# Mutating an antibody Fv against a cupin type-2 domain-containing protein

Target, a cupin type-2 domain-containing protein from Actinomycetes: MADFVIREWRLDPFPGDQAPLHVHHRGDEAFYVLDGLLDVQDGTTRHRLEPGSLHVVTAGSPHTFATVGDTGARILVIMSPEVDALVAALHSGESSDLASVWEQHHSSLA

Starting Fv (each chain numbered sequentially; H: marks heavy-chain residues, L: light-chain residues, and target residues have no prefix): VH: QVQLQESGPGLVKPSETLSLTCTVSGFSLIGSRFHWVRQAPGKGLEWLGVIQGFLFIHYNTPFTSRLTISVDTSKNQFSLKLSSVTAADTAVYYCARLYGTYFAHWGQGTLVTVSS VL: EIVLTQSPDFQSVTPKEKVTITCRASQSIDKNLHWYQQKPDQSPKLLIKHASELLSGIPSRFSGSGSGTDFTLTINSLEAEDAATYYCQQVDGYTVTFGQGTKLEIK

The two are predicted to dock like this:
Amino acid sequence: MADFVIREWRLDPFPGDQAPLHVHHRGDEAFYVLDGLLDVQDGTTRHRLEPGSLHVVTAGSPHTFATVGDTGARILVIMSPEVDALVAALHSGESSDLASVWEQHHSSLA
Amino acid sequence: QVQLQESGPGLVKPSETLSLTCTVSGFSLIGSRFHWVRQAPGKGLEWLGVIQGFLFIHYNTPFTSRLTISVDTSKNQFSLKLSSVTAADTAVYYCARLYGTYFAHWGQGTLVTVSS
Amino acid sequence: EIVLTQSPDFQSVTPKEKVTITCRASQSIDKNLHWYQQKPDQSPKLLIKHASELLSGIPSRFSGSGSGTDFTLTINSLEAEDAATYYCQQVDGYTVTFGQGTKLEIK
Repeated sequence: MADFVIREWRLDPFPGDQAPLHVHHRGDEAFYVLDGLLDVQDGTTRHRLEPGSLHVVTAGSPHTFATVGDTGARILVIMSPEVDALVAALHSGESSDLASVWEQHHSSLA
Repeated sequence: QVQLQESGPGLVKPSETLSLTCTVSGFSLIGSRFHWVRQAPGKGLEWLGVIQGFLFIHYNTPFTSRLTISVDTSKNQFSLKLSSVTAADTAVYYCARLYGTYFAHWGQGTLVTVSS
Repeated sequence: EIVLTQSPDFQSVTPKEKVTITCRASQSIDKNLHWYQQKPDQSPKLLIKHASELLSGIPSRFSGSGSGTDFTLTINSLEAEDAATYYCQQVDGYTVTFGQGTKLEIK
């Protein structure tokens, strides 16, 4: 009975957000930076995280994230099993109805 | 050490579906952008499309009705399917990793010939 | 949509001479223009990133310059091994475009 899933992601640099602005209606999501710089937008506030920094996005808050500059970032993402399953489904490439995939995981695009 | 390797049939009949897989080693697919690029004999490089992690699949406009790009993170693979092929789809097909705005890694390429 | 136009399409050149290849973008791309070399039956090879940053292991006779819409690739003393097709490339959002290519042959 795990209440959290922890994943290490290596994010290549990209001159834009890594995900669309979105909401998880159940469960919080946290970002911890291991290397590089990460901007986390949480509601209307943008938080720049340095290595060793943590930011928690509470359920219901619109958010996205982005790498800063040309180096990318290495991060830990702490999330519910449901959000982890959403990430896996989005990376399957098999769904023809992405809005349904988000809804099935109690999440939505903002 | 990142490596990309294309695999799939080298010969496809007209009107059938061309199907290729790119196997990625030395790097995880999450957080990266992977592309398909092709080159017809004696011609230039033609970008086909990209798959990027959290929902972003984008195809070059001429291919939007025929092209499907997909990923399987458990196998560290991404794939291309191009339906209704003709002789014009004969090309060397490359998979490639975009880092920022430039292609840092390319596969070796695989020739696919469309012929009856 | 950003179009990259290379010039010339083809050039036959003598060893030791200076060669200049141009790439013009239809709108400003700052320095986000990259150059590739492709020899027959090989994958493209990145030579220069961000208009002027030479990749490790690339001979110093290669150089790049430009910003905005006009970019050049220069080979200061051409060697026989430089016979290849050269491409410029950019990304606008998710969309990648390549120049049409410049084929160099050695006399």

All structures and outcomes here are computed predictions, and none has been tested by experiment.

## CDR-H3, CDR-H1 and the light-chain loops

Incorporating H:Y99W is predicted to boost affinity. In CDR-H3, H:Tyr99 lies against target Asp12 and Pro13 and hydrogen-bonds to the Thr71 backbone. Tryptophan gives up that bond but stays on Asp12 and Pro13, where its broader ring may cover the proline better. Elsewhere, H:Leu98 reaches Phe14, H:Gln52 reaches Gln18, and H:Arg33 moves its hydrogen bond from the backbone of Pro13 to that of Asp17. This mutant becomes the reference.

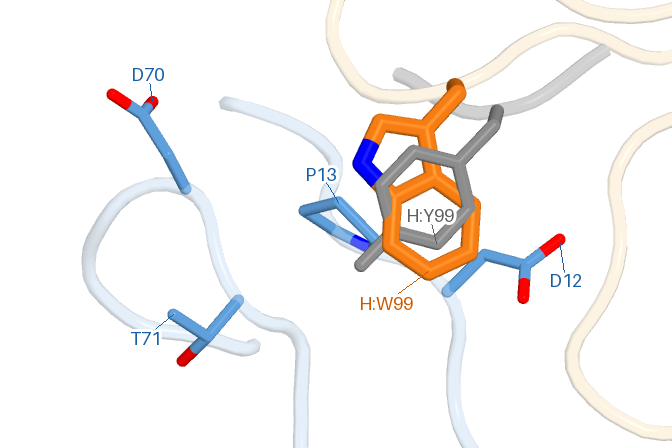
H:Y99W beside Asp12, Pro13, Asp70 and Thr71, with the old side chain gray, the new one orange and target residues blue. Here and below, any dashes link polar atoms that lie close in one sampled model; the text counts only contacts that most of the models share.

Mutant H:I30Q; predicted target binding is diminished. In the reference, H:Ile30 of CDR-H1 touches both Trp9 and His91, whereas glutamine keeps only Trp9. A branched hydrophobic side chain probably suits these rings better than a flexible amide does. Isoleucine stays.

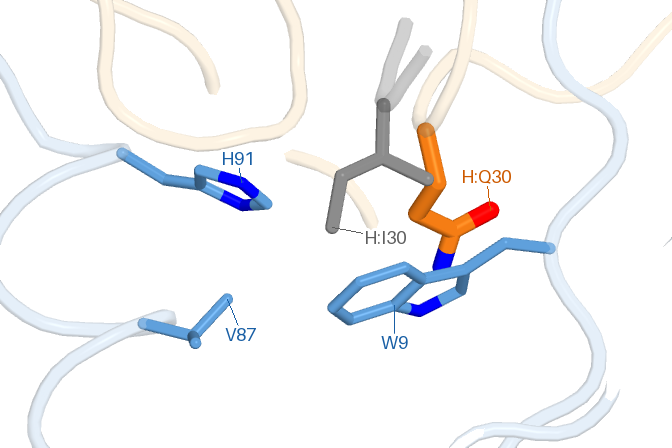
H:I30Q with target Trp9, Val87 and His91.

With H:L29M/L:L55V, the mutant is predicted to rank alongside the reference as a binder. Neither position, in CDR-H1 and CDR-L2 respectively, makes a lasting target contact before or after. H:Gln52 loses its hydrogen bond and packing with Gln18 at no evident cost. Neither mutation is kept.

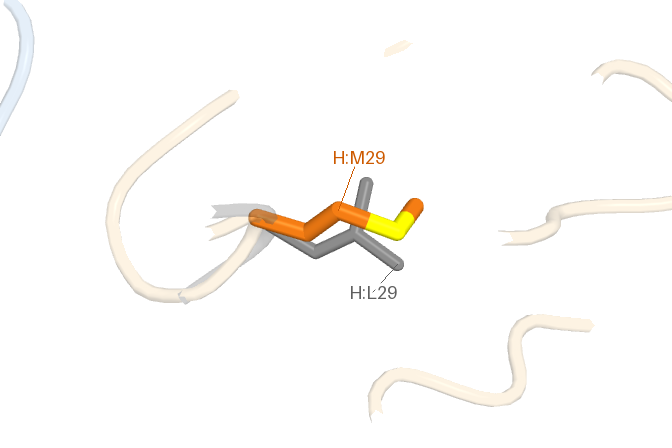
H:L29M, with no target residue near enough to draw.

Incorporating H:W99M/L:G93T is expected to reduce affinity sharply. H:Met99 still meets Asp12 and Pro13, and L:Thr93 in CDR-L3 only grazes Phe14, as the glycine does. The contacts therefore do not explain the drop. Methionine may be a poor substitute for a flat ring against proline, but the two mutations are not separated. Both are dropped.

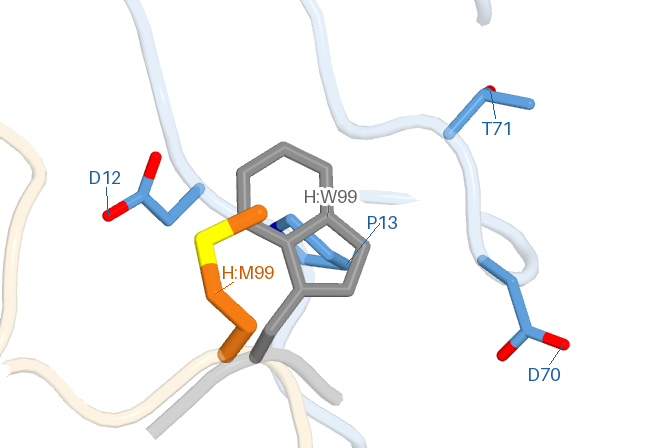
H:W99M with target Asp12, Pro13, Asp70 and Thr71.

## CDR-H2 and the surrounding loops

Mutant H:L55A; modelled target binding is preserved. At this CDR-H2 position, alanine still reaches Leu90, so the longer leucine appears dispensable. New hydrogen bonds link H:Arg33 to Gln18 and the backbone of framework H:Val71 to that of His91, while H:Ser70 meets Gly93. These bring no net gain, and the reference is unchanged.

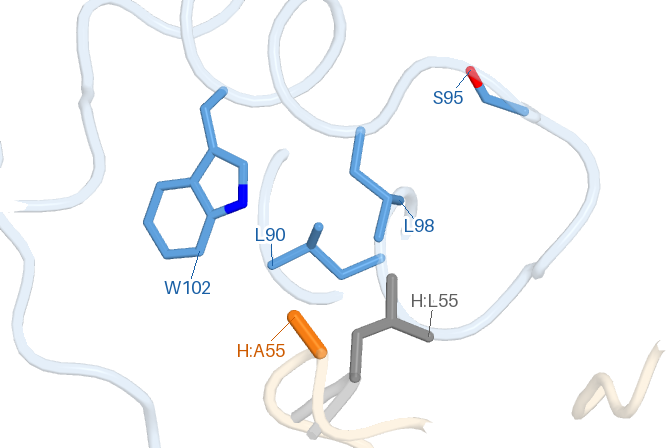
H:L55A with target Leu90, Ser95, Leu98 and Trp102.

With H:S28E, the Fv is expected to bind about as well as the reference. H:Ser28 in CDR-H1 has no stable target partner, and glutamate merely brushes Glu8. The like charges presumably matter little at such a marginal contact. Serine is retained.

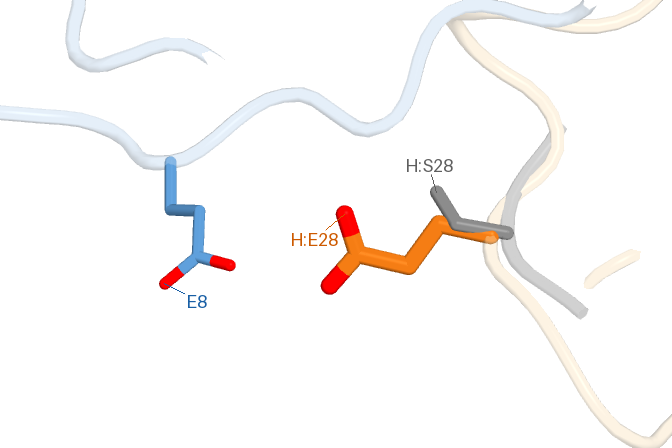
H:S28E with target Glu8.

Incorporating H:L55A/H:W99R is predicted to reduce affinity greatly. H:Arg99 forms a salt bridge with Asp12, touches Pro13 and hydrogen-bonds to the Thr71 backbone. Meanwhile H:Ala55 only skims Leu90, H:Leu98 leaves Phe14, and H:Gln52 loses its bond to Gln18. Because H:L55A alone is neutral, arginine is the likely cause: its polar contacts apparently cannot replace an aromatic face. The pair is discarded.

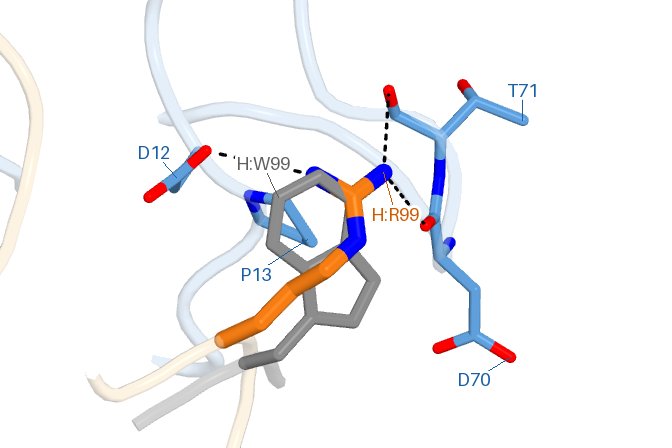
H:W99R with target Asp12, Pro13, Asp70 and Thr71.

Mutant H:G53S/L:V91L; computed target binding is enhanced. In CDR-L3, L:Val91 has no persistent contact, but the longer leucine reaches Phe14, a natural hydrophobic partner. In CDR-H2, the backbone hydrogen bond from H:Gly53 to His91 gives way to light serine contacts with Gln18 and His91. Neighbouring H:Phe54 gains Val87 and Leu90, while H:Gln52 lets go of Gln18. Better nonpolar packing at either site could explain the gain, and both mutations enter the reference.

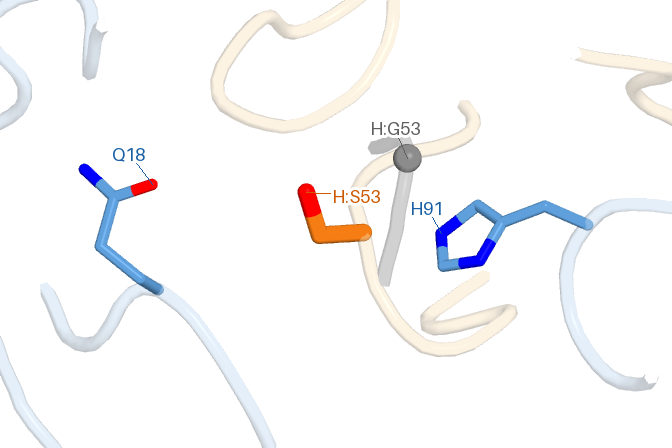
H:G53S with target Gln18 and His91.

With H:S32Y/H:L55V, the mutant is predicted to rank below the reference as a binder. H:Ser32 in CDR-H1 hydrogen-bonds to Asp12, whereas the much larger tyrosine bonds to and leans on His91. H:Val55 keeps Leu98 but loses Leu90. H:Ile30 also parts from His91, and H:Val71 loses a backbone bond to Gly93. Losing the Asp12 bond is a plausible cost, though it is not isolated. Neither mutation is kept.

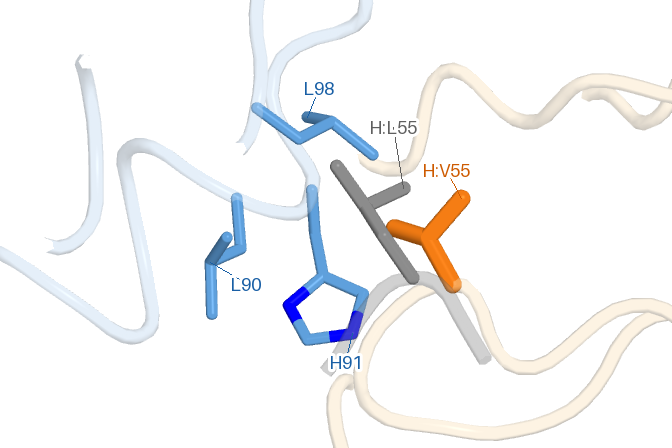
H:L55V with target Leu90, His91 and Leu98.

Incorporating H:W99Y/L:Y94R is expected to reduce affinity. H:Tyr99 keeps the contacts with Asp12 and Pro13. In CDR-L3, L:Tyr94 rests against Phe14, but arginine finds no lasting partner, and H:Arg33 loses its bond to the Asp17 backbone. Removing an aromatic neighbour from Phe14 may hurt, as may undoing the earlier tryptophan mutation. The reference stands.

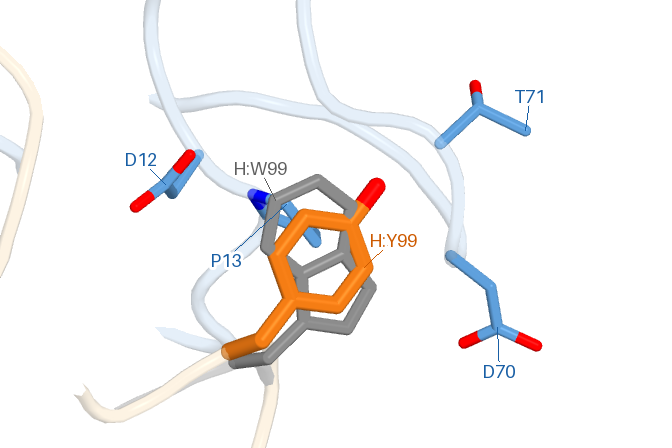
H:W99Y with target Asp12, Pro13, Asp70 and Thr71.

## The surface around target Trp9, Leu90 and His91

Mutant H:G31F/H:L55M; predicted target binding is preserved. H:Phe31 in CDR-H1 keeps the glycine's backbone bond to Asp12 and adds Trp9, Leu11 and Phe65. H:Met55 extends beyond Leu90 and Leu98 to His91 and Gly93. However, H:Ile30 and H:Phe54 both lose Trp9, and H:Phe54 exchanges Val87 for Gln18 and Pro20. The new ring seems to take over surface that its neighbours already cover. The pair is not carried forward.

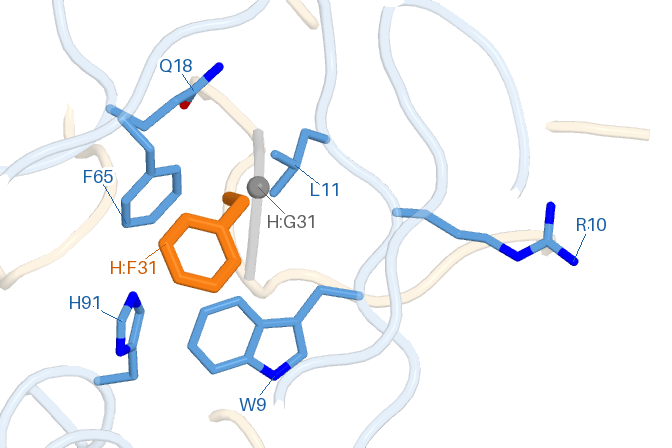
H:G31F with target Trp9, Arg10, Leu11 and Phe65.

With H:G31Y/H:S53L, the Fv is expected to fall below the reference as a binder. H:Tyr31 retains the Asp12 backbone bond, lies along Trp9, Arg10 and Leu11, and hydrogen-bonds to Trp9. H:Leu53 keeps only a faint touch on His91. H:Ile30 again loses Trp9, and framework H:Val71 and H:Asp72 lose their links to Gly93 and Ser92. Bulk at either position may unsettle existing contacts, and both mutations are dropped.

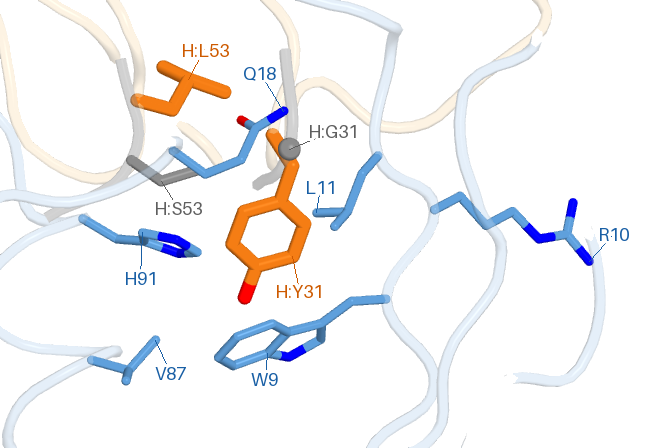
H:G31Y/H:S53L with target Trp9, Arg10, Leu11, Gln18 and His91.

Incorporating H:L55A/H:W99Y is predicted to leave affinity about the same. H:Ala55 holds Leu98 but not Leu90, and H:Tyr99 covers Asp12 and Pro13 as tryptophan does. Either aromatic ring can evidently serve, so tryptophan's earlier advantage may depend on context. This also points toward L:Y94R as the liability in H:W99Y/L:Y94R. The reference is unchanged.

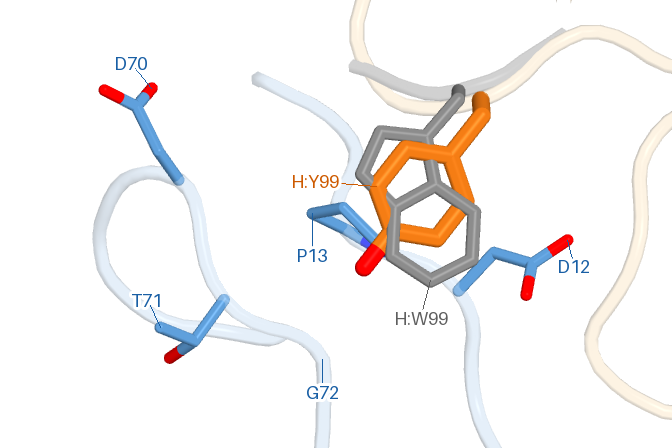
H:W99Y with target Asp12, Pro13, Asp70, Thr71 and Gly72.

Mutant H:L55I; modelled target binding is preserved. Isoleucine meets Leu90 and Leu98 just as leucine does, consistent with their similar size and hydrophobicity. H:Trp99 gains a hydrogen bond to the Asp70 backbone, and H:Asp72 loses Ser92. Leucine remains in the reference.

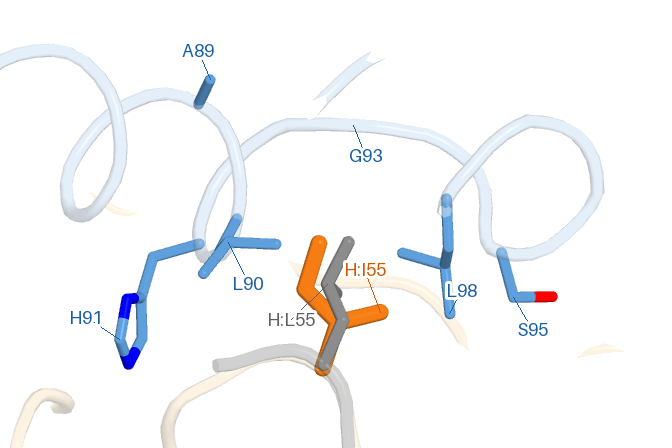
H:L55I with target Leu90, His91, Gly93 and Leu98.

With H:F54I, the mutant is predicted to rank below the reference as a binder. H:Phe54 sits among Trp9, Ala19, Phe65, Val87 and Leu90. Isoleucine keeps the backbone bond to His91 but no longer reaches Val87 or Leu90, and framework links to His91, Ser92 and Gly93 are lost. The smaller side chain probably underfills this hydrophobic pocket. Phenylalanine stays.

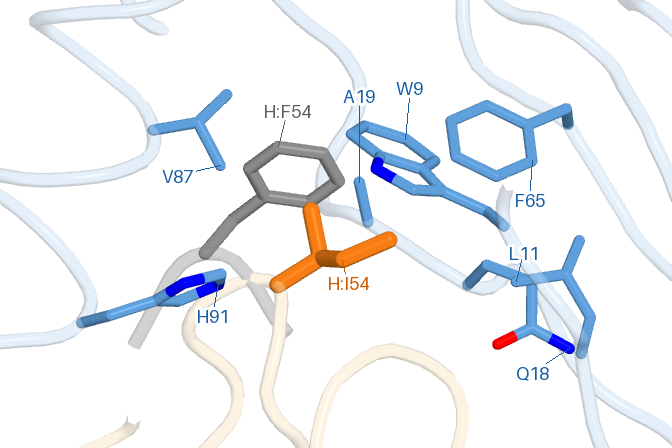
H:F54I with target Trp9, Ala19, Phe65, Val87 and His91.

## CDR-H1 along target Trp9 to Gln18

Incorporating H:R33Q/H:L55A is expected to boost affinity. H:Gln33 stays against Phe14 and hydrogen-bonds to Gln18, replacing the arginine's bond to the Asp17 backbone. H:Ala55 keeps Leu98 and releases Leu90. H:Gln52 now touches Phe14, and H:Phe54 adds Pro20 and His22. Since H:L55A gives no gain in earlier mutants, glutamine is the likelier contributor, perhaps by letting the loops settle closer, although it is not tested alone. The pair joins the reference.

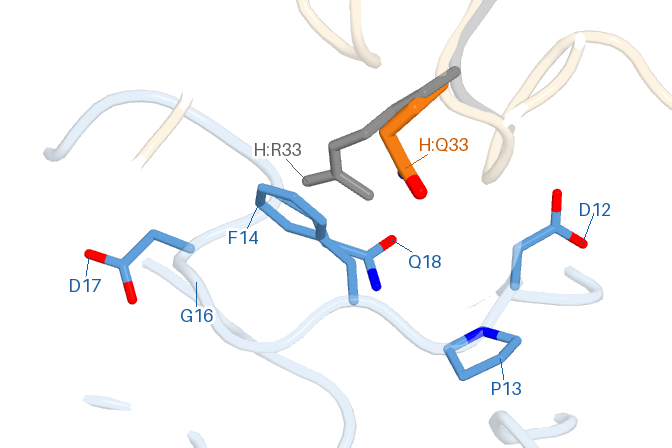
H:R33Q with target Pro13, Phe14, Asp17 and Gln18.

Mutant H:I30D/H:G31I; computed target binding is diminished. H:Asp30 leaves Trp9 and His91 for Arg10. H:Ile31 meets Trp9 and Leu11 and adds a backbone bond to Arg10 beside the one to Asp12. Elsewhere, H:Gln33 loses its bond to Gln18, H:Gln52 loses Phe14, and H:Phe54 loses Pro20. As with H:I30Q, a polar replacement for H:Ile30 seems unfavorable, though crowding from H:Ile31 may contribute. Neither is kept.

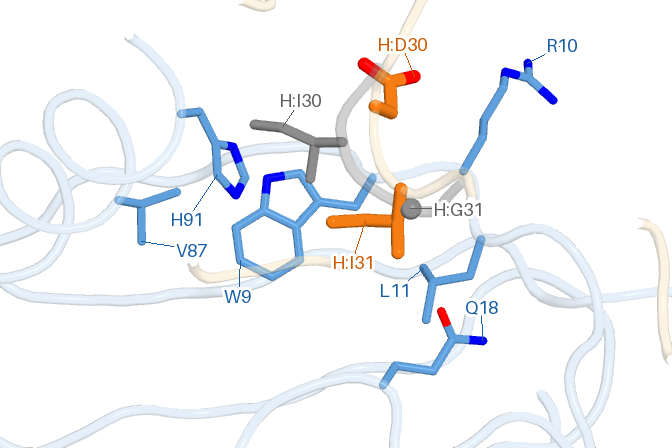
H:I30D/H:G31I with target Trp9, Arg10, Leu11 and His91.

With H:S32M/H:A55V, the Fv is predicted to bind less well than the reference. H:Met32 touches Asp12 but lacks serine's hydrogen-bonding hydroxyl. H:Val55 adds Leu90 to Leu98, while H:Phe54 loses Pro20 and Trp102 and H:Gln33 loses its Gln18 bond. The tolerance of alanine, leucine and isoleucine at H:55 makes the lost serine the likelier cause. Still, both serine replacements come paired with H:Val55, so the effects cannot be separated. The reference stands.

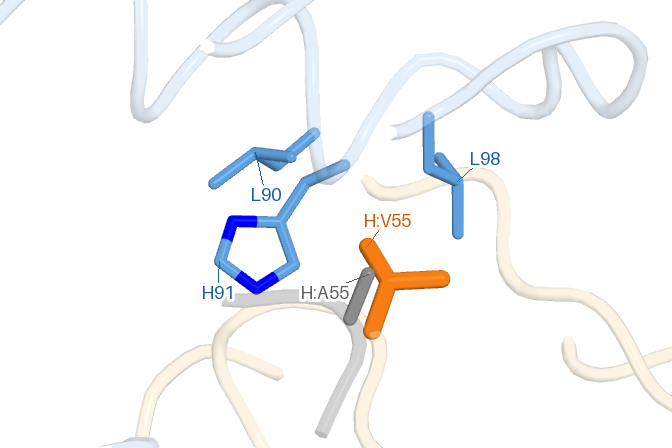
H:A55V with target Leu90, His91 and Leu98.

## The whole interface

The best design carries H:R33Q/H:G53S/H:L55A/H:Y99W/L:V91L. It is predicted to bind far better than the starting Fv, and its interface is modelled with confidence.

Final Fv: VH: QVQLQESGPGLVKPSETLSLTCTVSGFSLIGSQFHWVRQAPGKGLEWLGVIQSFAFIHYNTPFTSRLTISVDTSKNQFSLKLSSVTAADTAVYYCARLWGTYFAHWGQGTLVTVSS VL: EIVLTQSPDFQSVTPKEKVTITCRASQSIDKNLHWYQQKPDQSPKLLIKHASELLSGIPSRFSGSGSGTDFTLTINSLEAEDAATYYCQQLDGYTVTFGQGTKLEIK

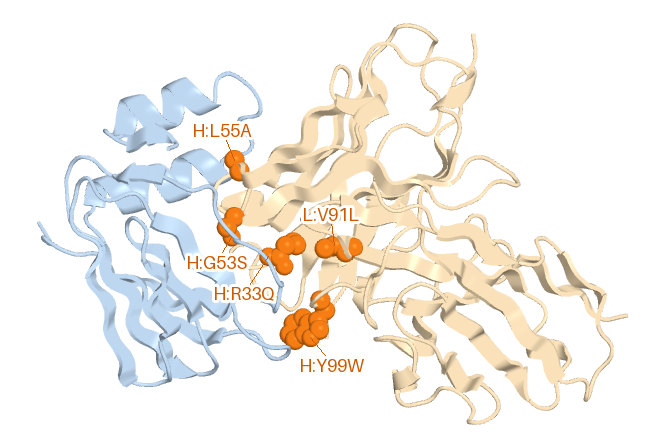
The final complex, with the target pale blue, the binder pale orange and side chains that differ from the start as orange spheres.

The predictions favor a binder that covers the target's nonpolar patches with side chains of matching size. Phenylalanine at H:54 fills the pocket lined by Trp9, Ala19, Pro20, His22, Phe65, Val87, Leu90 and Trp102, and hydrophobic H:Ile30 spans Trp9 and His91 beside it. Asp12 and Pro13 call for an aromatic ring at H:99, with tryptophan matching or exceeding tyrosine. Phe14 is surrounded by L:Leu91, L:Tyr94 and H:Leu98, together with H:Gln33 and H:Gln52.

The favored polar contacts center on Asp12, which takes hydrogen bonds from H:Ser32 and the H:Gly31 backbone and a salt bridge from H:Arg97, a residue never varied here. Neutral glutamine at H:33 and small serine at H:53 belong to the best combination, though each arrives with a second mutation. Alanine is enough at H:55.

The predictions argue against polar residues at H:30, a smaller aliphatic residue at H:54 and arginine at H:99. Less certainly, because the evidence comes from paired mutations, they disfavor methionine at H:99, bulky residues at H:32 and arginine at L:94. Enlarging H:Gly31 adds contacts but improves none of the mutants that carry it, which suggests that a new contact is worth little when it displaces existing ones.